The target was the enhanced serine sensitivity protein SseB C-terminal domain-containing protein from Listeria monocytogenes.

Target sequence: FLEEEMLNIKSGEQLSIGLPENVPRLLENNLITYFEKNQKINSAYLLQILRRQRDKSLLLVVDFNGGEDEFQRMVRELEMSITTEDIFEVISLDTDFSKEITEGKTPIYNKQ

Starting nanobody, numbered sequentially along the chain: EVQLVESGGGLVQAGGSLRLSCVASGIINPFLLAAWYRQPPGNERDWVATIAFGDTRYADSVKGRFTVSRDNAKNTLYLQMNSLEPEDTATYYCWDEINGIWGQGTLVTVSS

All structures and binding changes here were computed rather than measured, and reflect how each variant's predicted interface was rated.

The first design changed binder asparagine 99 to aspartate, in CDR3, where Asn99 only grazed target Thr95. Adding this substitution was predicted to weaken binding. Asp99 made the same marginal contact, and binder Trp102 came to rest on target Lys10. Neither explained the loss, and the starting nanobody remained the incumbent, the best design so far.

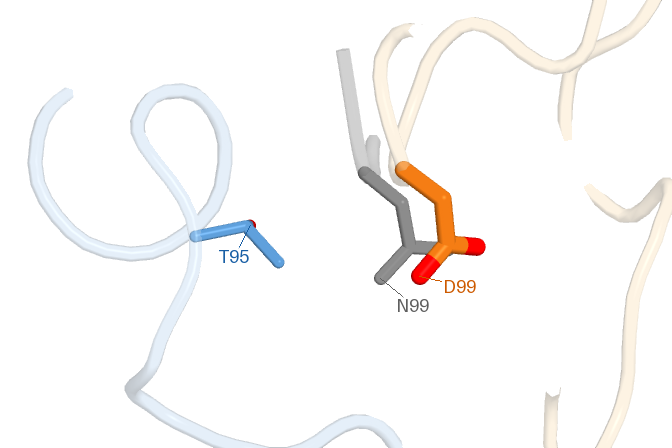
Binder asparagine 99 to aspartate beside target Thr95, with the old side chain gray, the new one orange and the target blue. Each close-up shows one of several predicted models, with close polar atoms joined by dashes; the text follows the consensus of the predictions, so the two can differ.

Also in CDR3, binder glutamate 97, which lay against target Ile9, was changed to arginine. Against the incumbent, predicted binding was far weaker. The complex could not be modelled reliably, so I could only infer that the site tolerated the reversed charge or the longer side chain poorly.

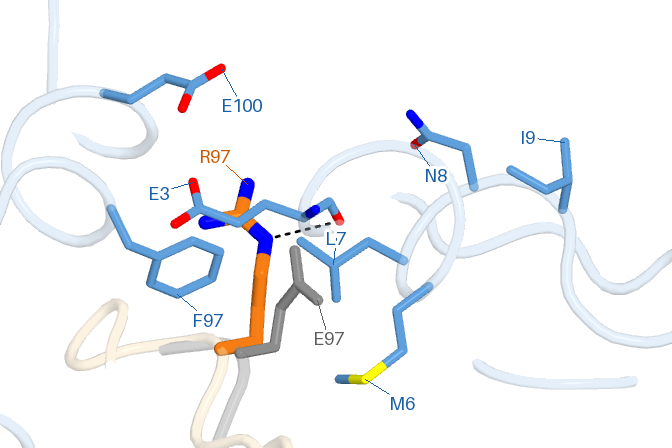
Binder glutamate 97 to arginine, with target residues including Asn8, Ile9 and Phe97.

In CDR1, binder leucine 32 to phenylalanine replaced a side chain that rested on target Glu89. The predicted outcome was a large loss of binding. No dependable binding mode emerged; a rigid aromatic ring may have fitted this spot less well than an aliphatic group.

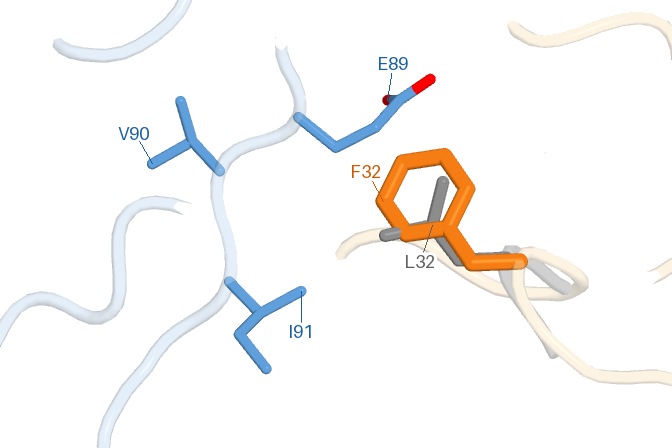
Binder leucine 32 to phenylalanine, with target Glu89, Val90 and Ile91.

Binder phenylalanine 53 to serine altered CDR2, where the ring sat against target Leu15 and Ile49 and the backbone hydrogen-bonded to target Arg51. Modelled binding was greatly diminished by it. The variant's placement was uncertain, but a small polar serine would presumably have left those hydrophobic strand residues uncovered.

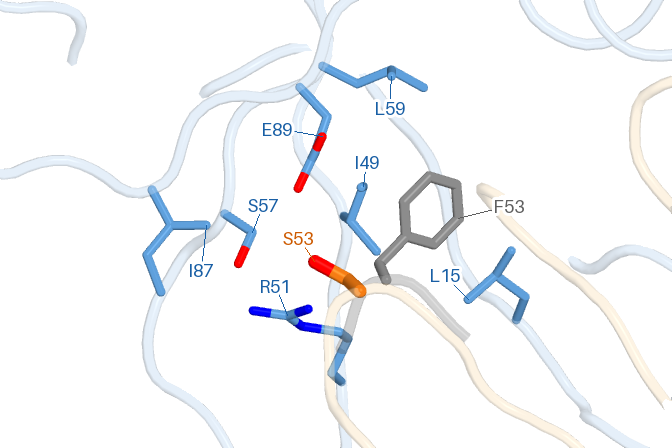
Binder phenylalanine 53 to serine, laid onto the earlier design's pose, with target residues including Leu15, Ile49 and Arg51.

The next design paired binder leucine 32 to tryptophan with glycine 54 to asparagine. Leu32 touched target Glu89, while Gly54 in CDR2 skimmed target Arg51 and Arg54. Adding the pair was expected to weaken binding. Trp32 still met Glu89, Asn54 brushed target Ile87 and Glu89, and binder Trp102 reached target Lys10. However, target Arg51 lost its hydrogen bond to the binder's Phe53 backbone and its packing with binder Asp55. CDR2 may have shifted, though neither substitution could be blamed alone.

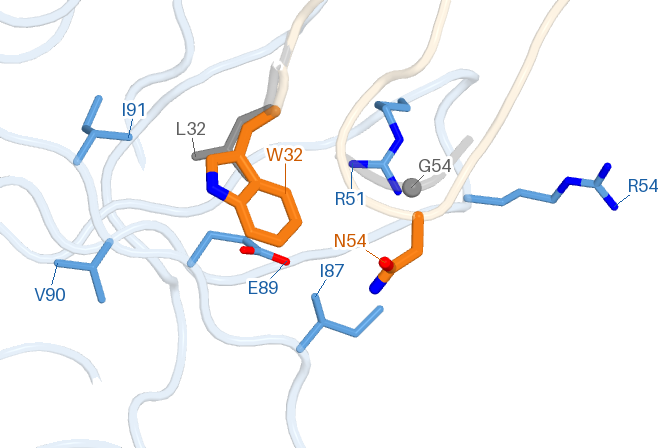
Binder leucine 32 to tryptophan and glycine 54 to asparagine, with target residues including Arg51, Arg54, Ile87 and Glu89.

Another pair was binder asparagine 29 to tyrosine and threonine 50 to arginine. Asn29 in CDR1 hydrogen-bonded to the backbone of target Val90, and Thr50 in CDR2 lay just within reach of target Ser11. Compared with the incumbent, computed binding was weaker. There was no trustworthy structure to inspect. Losing the bond to Val90 was a plausible cause, but the arginine could also have contributed.

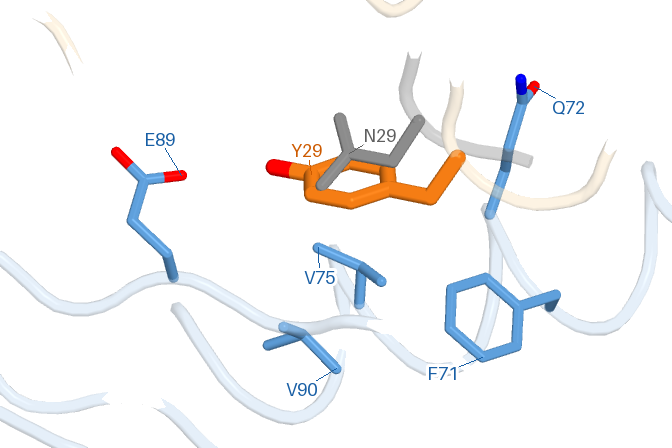
Binder asparagine 29 to tyrosine, with target Phe71, Gln72, Val75, Glu89 and Val90.

Binder asparagine 29 to histidine changed only that hydrogen-bonding partner of target Val90. The outcome was a predicted loss of binding. The arrangement of the complex was again doubtful. Histidine can form hydrogen bonds, but its ring probably could not meet the target backbone with the geometry of the small amide.

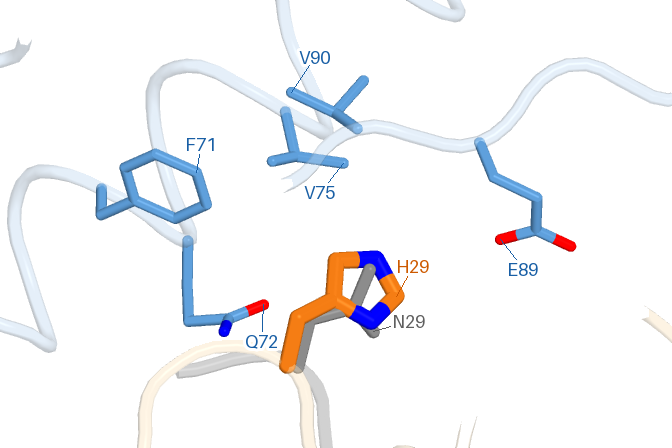
Binder asparagine 29 to histidine, with target Phe71, Gln72, Val75, Glu89 and Val90.

Next came binder alanine 52 to leucine, at a CDR2 position that scarcely reached target Glu13 and Arg51. Predicted binding was enhanced by it. Leu52 settled against target Leu15, binder Thr50 gained packing and a hydrogen bond with target Glu13, and binder Trp102 met target Lys10. The larger hydrophobic side chain likely filled space that alanine had left empty. This design became the incumbent.

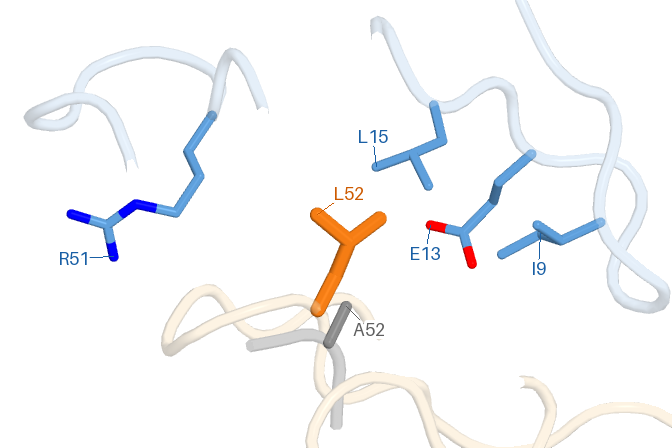
Binder alanine 52 to leucine, with target Ile9, Glu13, Leu15 and Arg51.

With Leu52 carried forward, binder aspartate 55 was changed to glutamate. This CDR2 aspartate lay against target Arg51, formed a salt bridge with it, and hydrogen-bonded to the backbone of target Arg52. Adding the substitution made no real difference to predicted binding. Glu55 kept the packing and salt bridge and touched target Gln53, though the Arg52 bond was gone. Preserving the charge seemed to suffice, and the incumbent kept Asp55.

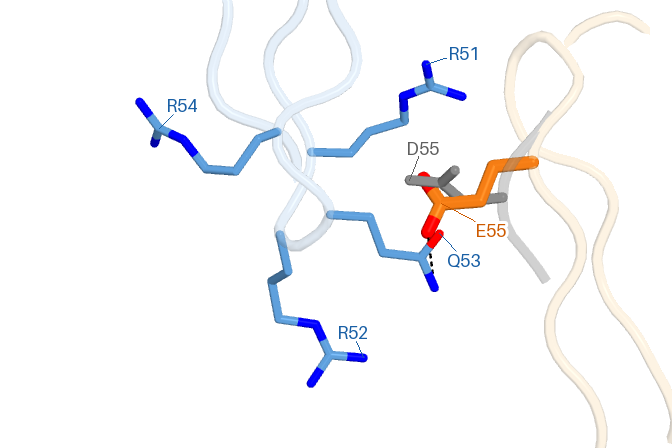
Binder aspartate 55 to glutamate, with target Arg51, Arg52, Gln53 and Arg54.

Binder aspartate 55 to glutamine put a neutral amide at the same position opposite target Arg51. Relative to the incumbent, modelled binding was weaker. Gln55 hydrogen-bonded to Arg51 and to the target's own Asp55, but there was no salt bridge. Binder Thr50 also lost its bond to target Glu13, and binder Phe53 its contact with target Leu59. Neutral hydrogen bonds apparently did not replace the charge pair.

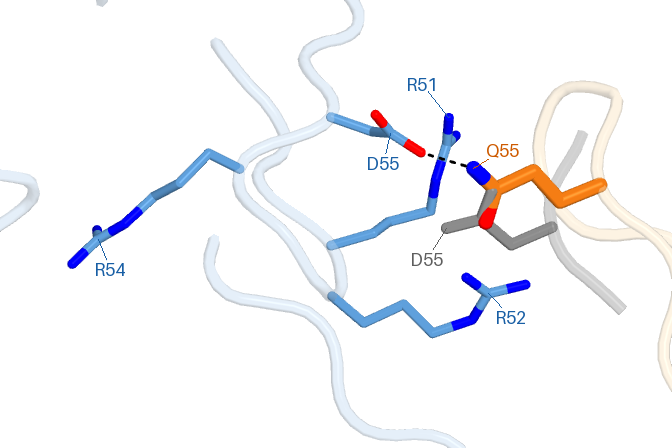
Binder aspartate 55 to glutamine, with target Arg51, Arg52, Arg54 and Asp55.

Binder aspartate 55 to asparagine swapped the partner of target Arg51 and Arg52 for an amide of nearly the same shape. The computed outcome was a large loss of binding. No reliable complex was obtained. Taken together, the substitutions here suggested that negative charge mattered more than side-chain length.

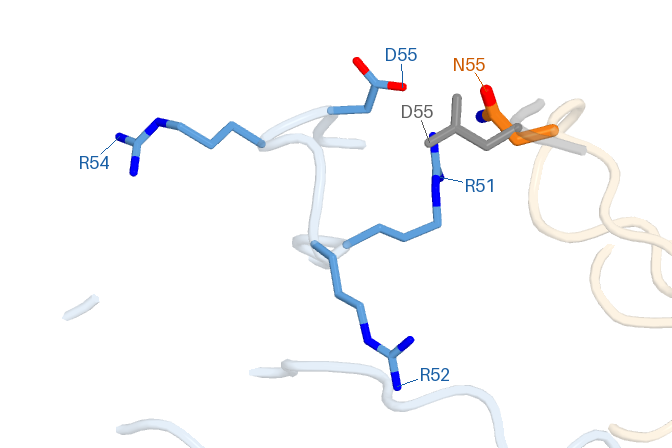
Binder aspartate 55 to asparagine, with target Arg51, Arg52, Arg54 and Asp55.

Back in CDR1, binder leucine 32 to isoleucine moved the branch point of the side chain lying on target Glu89. Predicted binding was improved by it. Ile32 touched both Glu89 and target Ile91. Nearby, binder Ile28 reached target Ser92, and binder Asn29 gained contact with target Phe71 and a hydrogen bond to target Gln72, although binder Thr50 let go of target Glu13. The beta-branched shape may have seated CDR1 more snugly against strand and helix. The new incumbent carried Ile32 and Leu52.

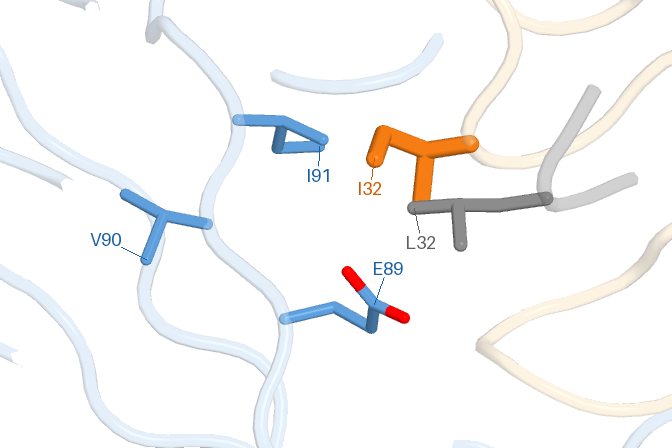
Binder leucine 32 to isoleucine, with target Glu89, Val90 and Ile91.

Binder glutamate 97 to aspartate followed; by now Glu97 both lay against target Ile9 and hydrogen-bonded to the backbone of target Lys10. Adding this substitution was expected to make binding far weaker. Asp97 kept the hydrogen bond but no longer reached Ile9, and binder Asn29, Ile32 and Tyr37 lost interactions with target Gln72, Ile91 and Ser11, respectively. With the charge unchanged, glutamate's extra methylene appeared to be what mattered.

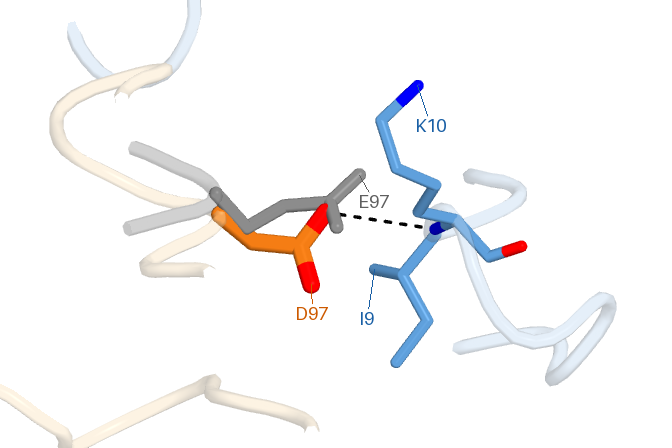
Binder glutamate 97 to aspartate, with target Ile9 and Lys10.

Binder asparagine 99 to serine revisited the glancing contact with target Thr95. Against the incumbent, predicted binding was weaker. Ser99 touched Thr95 just as lightly. Elsewhere, CDR1 lost interactions with target Glu68, Phe71 and Gln72, while the binder gained others at target Lys10, Leu15 and Ser57. Nothing local accounted for the result.

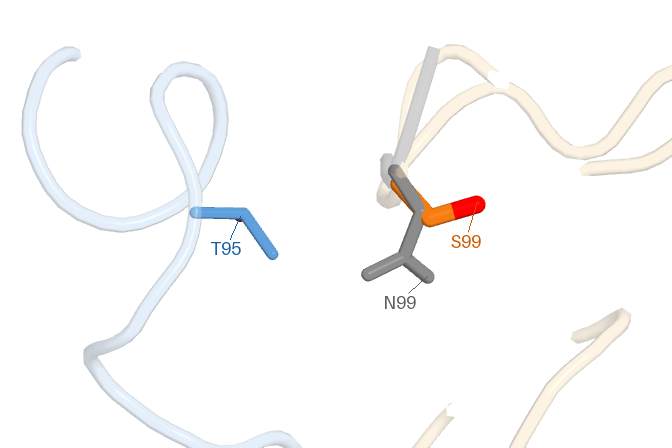
Binder asparagine 99 to serine, with target Thr95.

Binder asparagine 29 to lysine replaced a residue that now leaned on target Phe71 and hydrogen-bonded to target Gln72 and the Val90 backbone. The modelled outcome was a large loss of binding. Lys29 touched target Val75 and formed salt bridges with target Glu79 and Glu89, but the asparagine's contacts vanished, as did CDR1 packing against target Ile91 and Ser92. The new charge pairs probably could not compensate for a less closely seated loop.

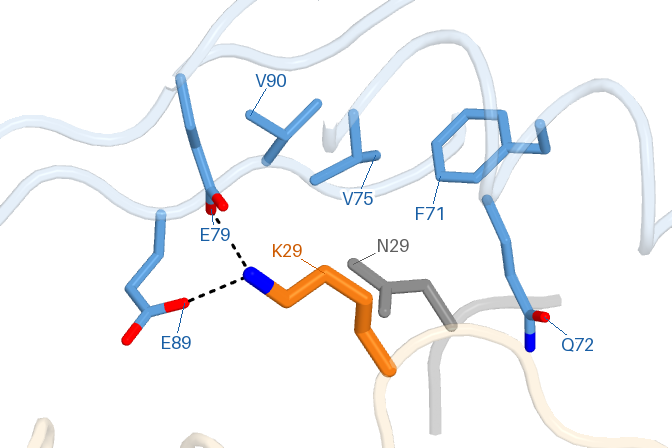
Binder asparagine 29 to lysine, with target Phe71, Gln72, Val75, Glu79, Glu89 and Val90.

Binder leucine 33 to phenylalanine changed a CDR1 side chain nestled against target Ile9 and Phe97. Computed binding was sharply diminished by it. The nanobody could not be placed with confidence; I suspected that this hydrophobic site had too little room for the ring.

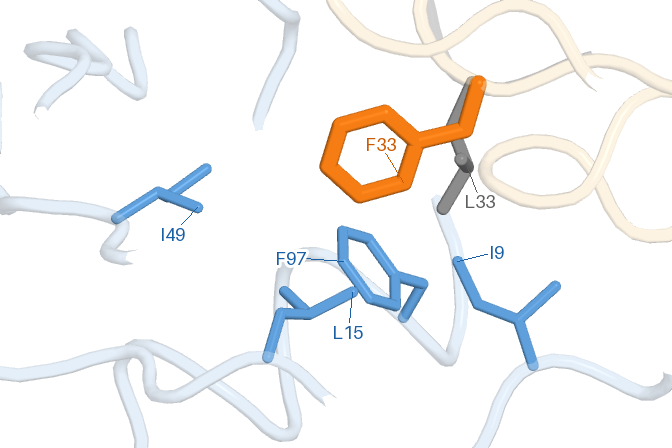
Binder leucine 33 to phenylalanine, with target Ile9, Leu15, Ile49 and Phe97.

Binder asparagine 29 to histidine then recurred with Ile32 and Leu52 present, where Asn29 engaged target Phe71, Gln72 and Val90. Adding it here was predicted to make binding far weaker. No convincing complex resulted. The penalty was larger than before, perhaps because the asparagine now had more interactions to lose.

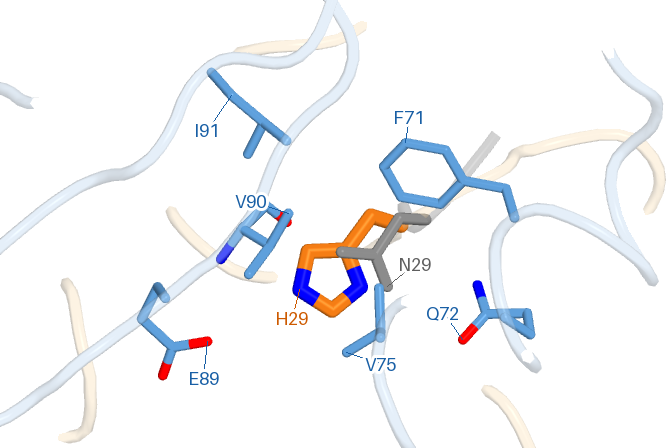
Binder asparagine 29 to histidine, with target residues including Phe71, Gln72, Val90 and Ile91.

The next design combined binder isoleucine 28 to lysine with glycine 100 to glutamate. Ile28 in CDR1 touched target Glu68, Phe71 and Ser92, whereas Gly100 in CDR3 had no consistent partner. Compared with the incumbent, predicted binding was far stronger. Lys28 kept those contacts and added packing with target Gly67, a hydrogen bond to the target's Gly66 backbone and a salt bridge to target Asp94. Glu100 sat near the like charge of target Asp96. Binder Asn75 replaced Asn29 as the hydrogen-bond partner of target Gln72, and binder Ile98 lost its backbone bond to target Thr95. Lysine, with a hydrocarbon stem for packing and a charged tip, looked the likelier contributor, but the substitutions were never separated. Both passed into the new incumbent.

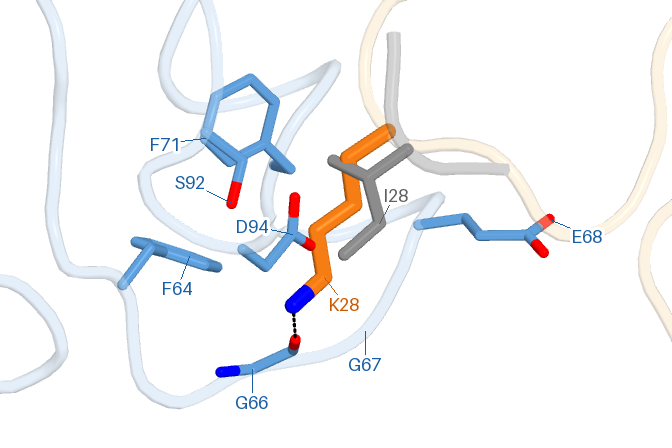
Binder isoleucine 28 to lysine, with target residues including Gly66, Gly67, Glu68, Phe71, Ser92 and Asp94.

Binder isoleucine 98 to arginine altered a CDR3 residue lying against target Ile91, Thr95 and Phe97. The predicted outcome was a large loss of binding. The structure was too uncertain to read, but putting a long charged group on this mostly hydrophobic patch was likely costly.

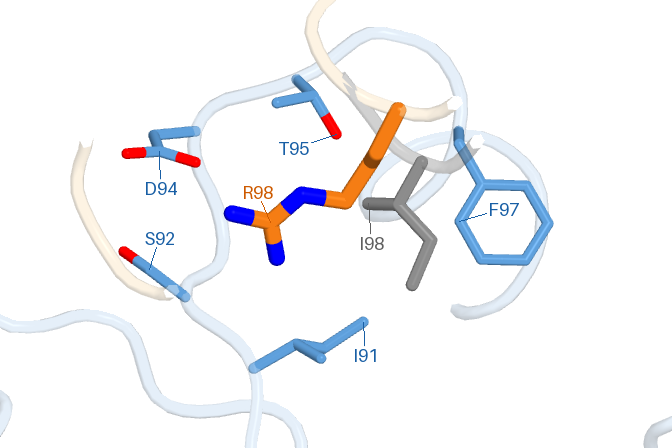
Binder isoleucine 98 to arginine, with target Ile91, Ser92, Asp94, Thr95 and Phe97.

The best design overall carried isoleucine 28 to lysine, leucine 32 to isoleucine, alanine 52 to leucine and glycine 100 to glutamate. Its interface was modelled with confidence, and its predicted binding was far stronger than the starting nanobody's.

Final sequence: EVQLVESGGGLVQAGGSLRLSCVASGIKNPFILAAWYRQPPGNERDWVATILFGDTRYADSVKGRFTVSRDNAKNTLYLQMNSLEPEDTATYYCWDEINEIWGQGTLVTVSS

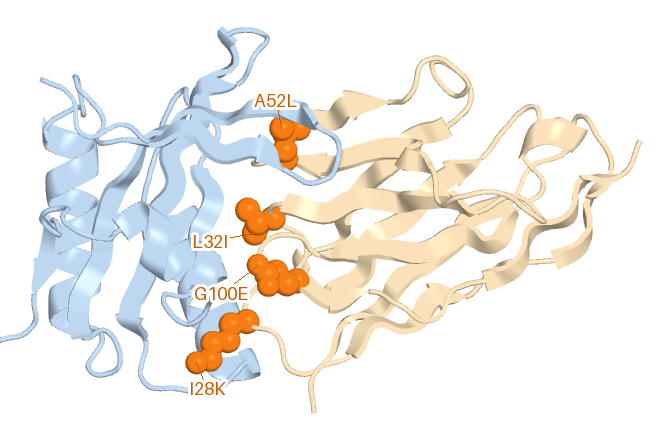
The whole final complex, with the target pale blue, the binder pale orange and the side chains that differ from the start as orange spheres.

The predictions favored a binder with closely fitted hydrophobic side chains: Leu33 on target Ile9 and Phe97, Phe53 on target Leu15, Ile49, Leu59 and Phe97, and Ile98 on target Ile91 and Phe97. They preferred isoleucine at binder position 32, against target Glu89 and Ile91, and leucine over alanine at 52, which ended up against target Arg51.

Around these, they favored specific polar residues on the binder: asparagine at 29 for the target's Val90 backbone, either acid at 55 for target Arg51, and the full length of glutamate at 97 for target Ile9 and Lys10. Binder Lys28, reaching target Asp94, was favored in combination with Glu100, and Asn99 outperformed aspartate and serine for no evident reason. The binder changes to avoid were aromatic rings at 32 or 33, larger residues at 29, serine at 53, neutral amides at 55, a shorter acid at 97, and arginine at 97 or 98.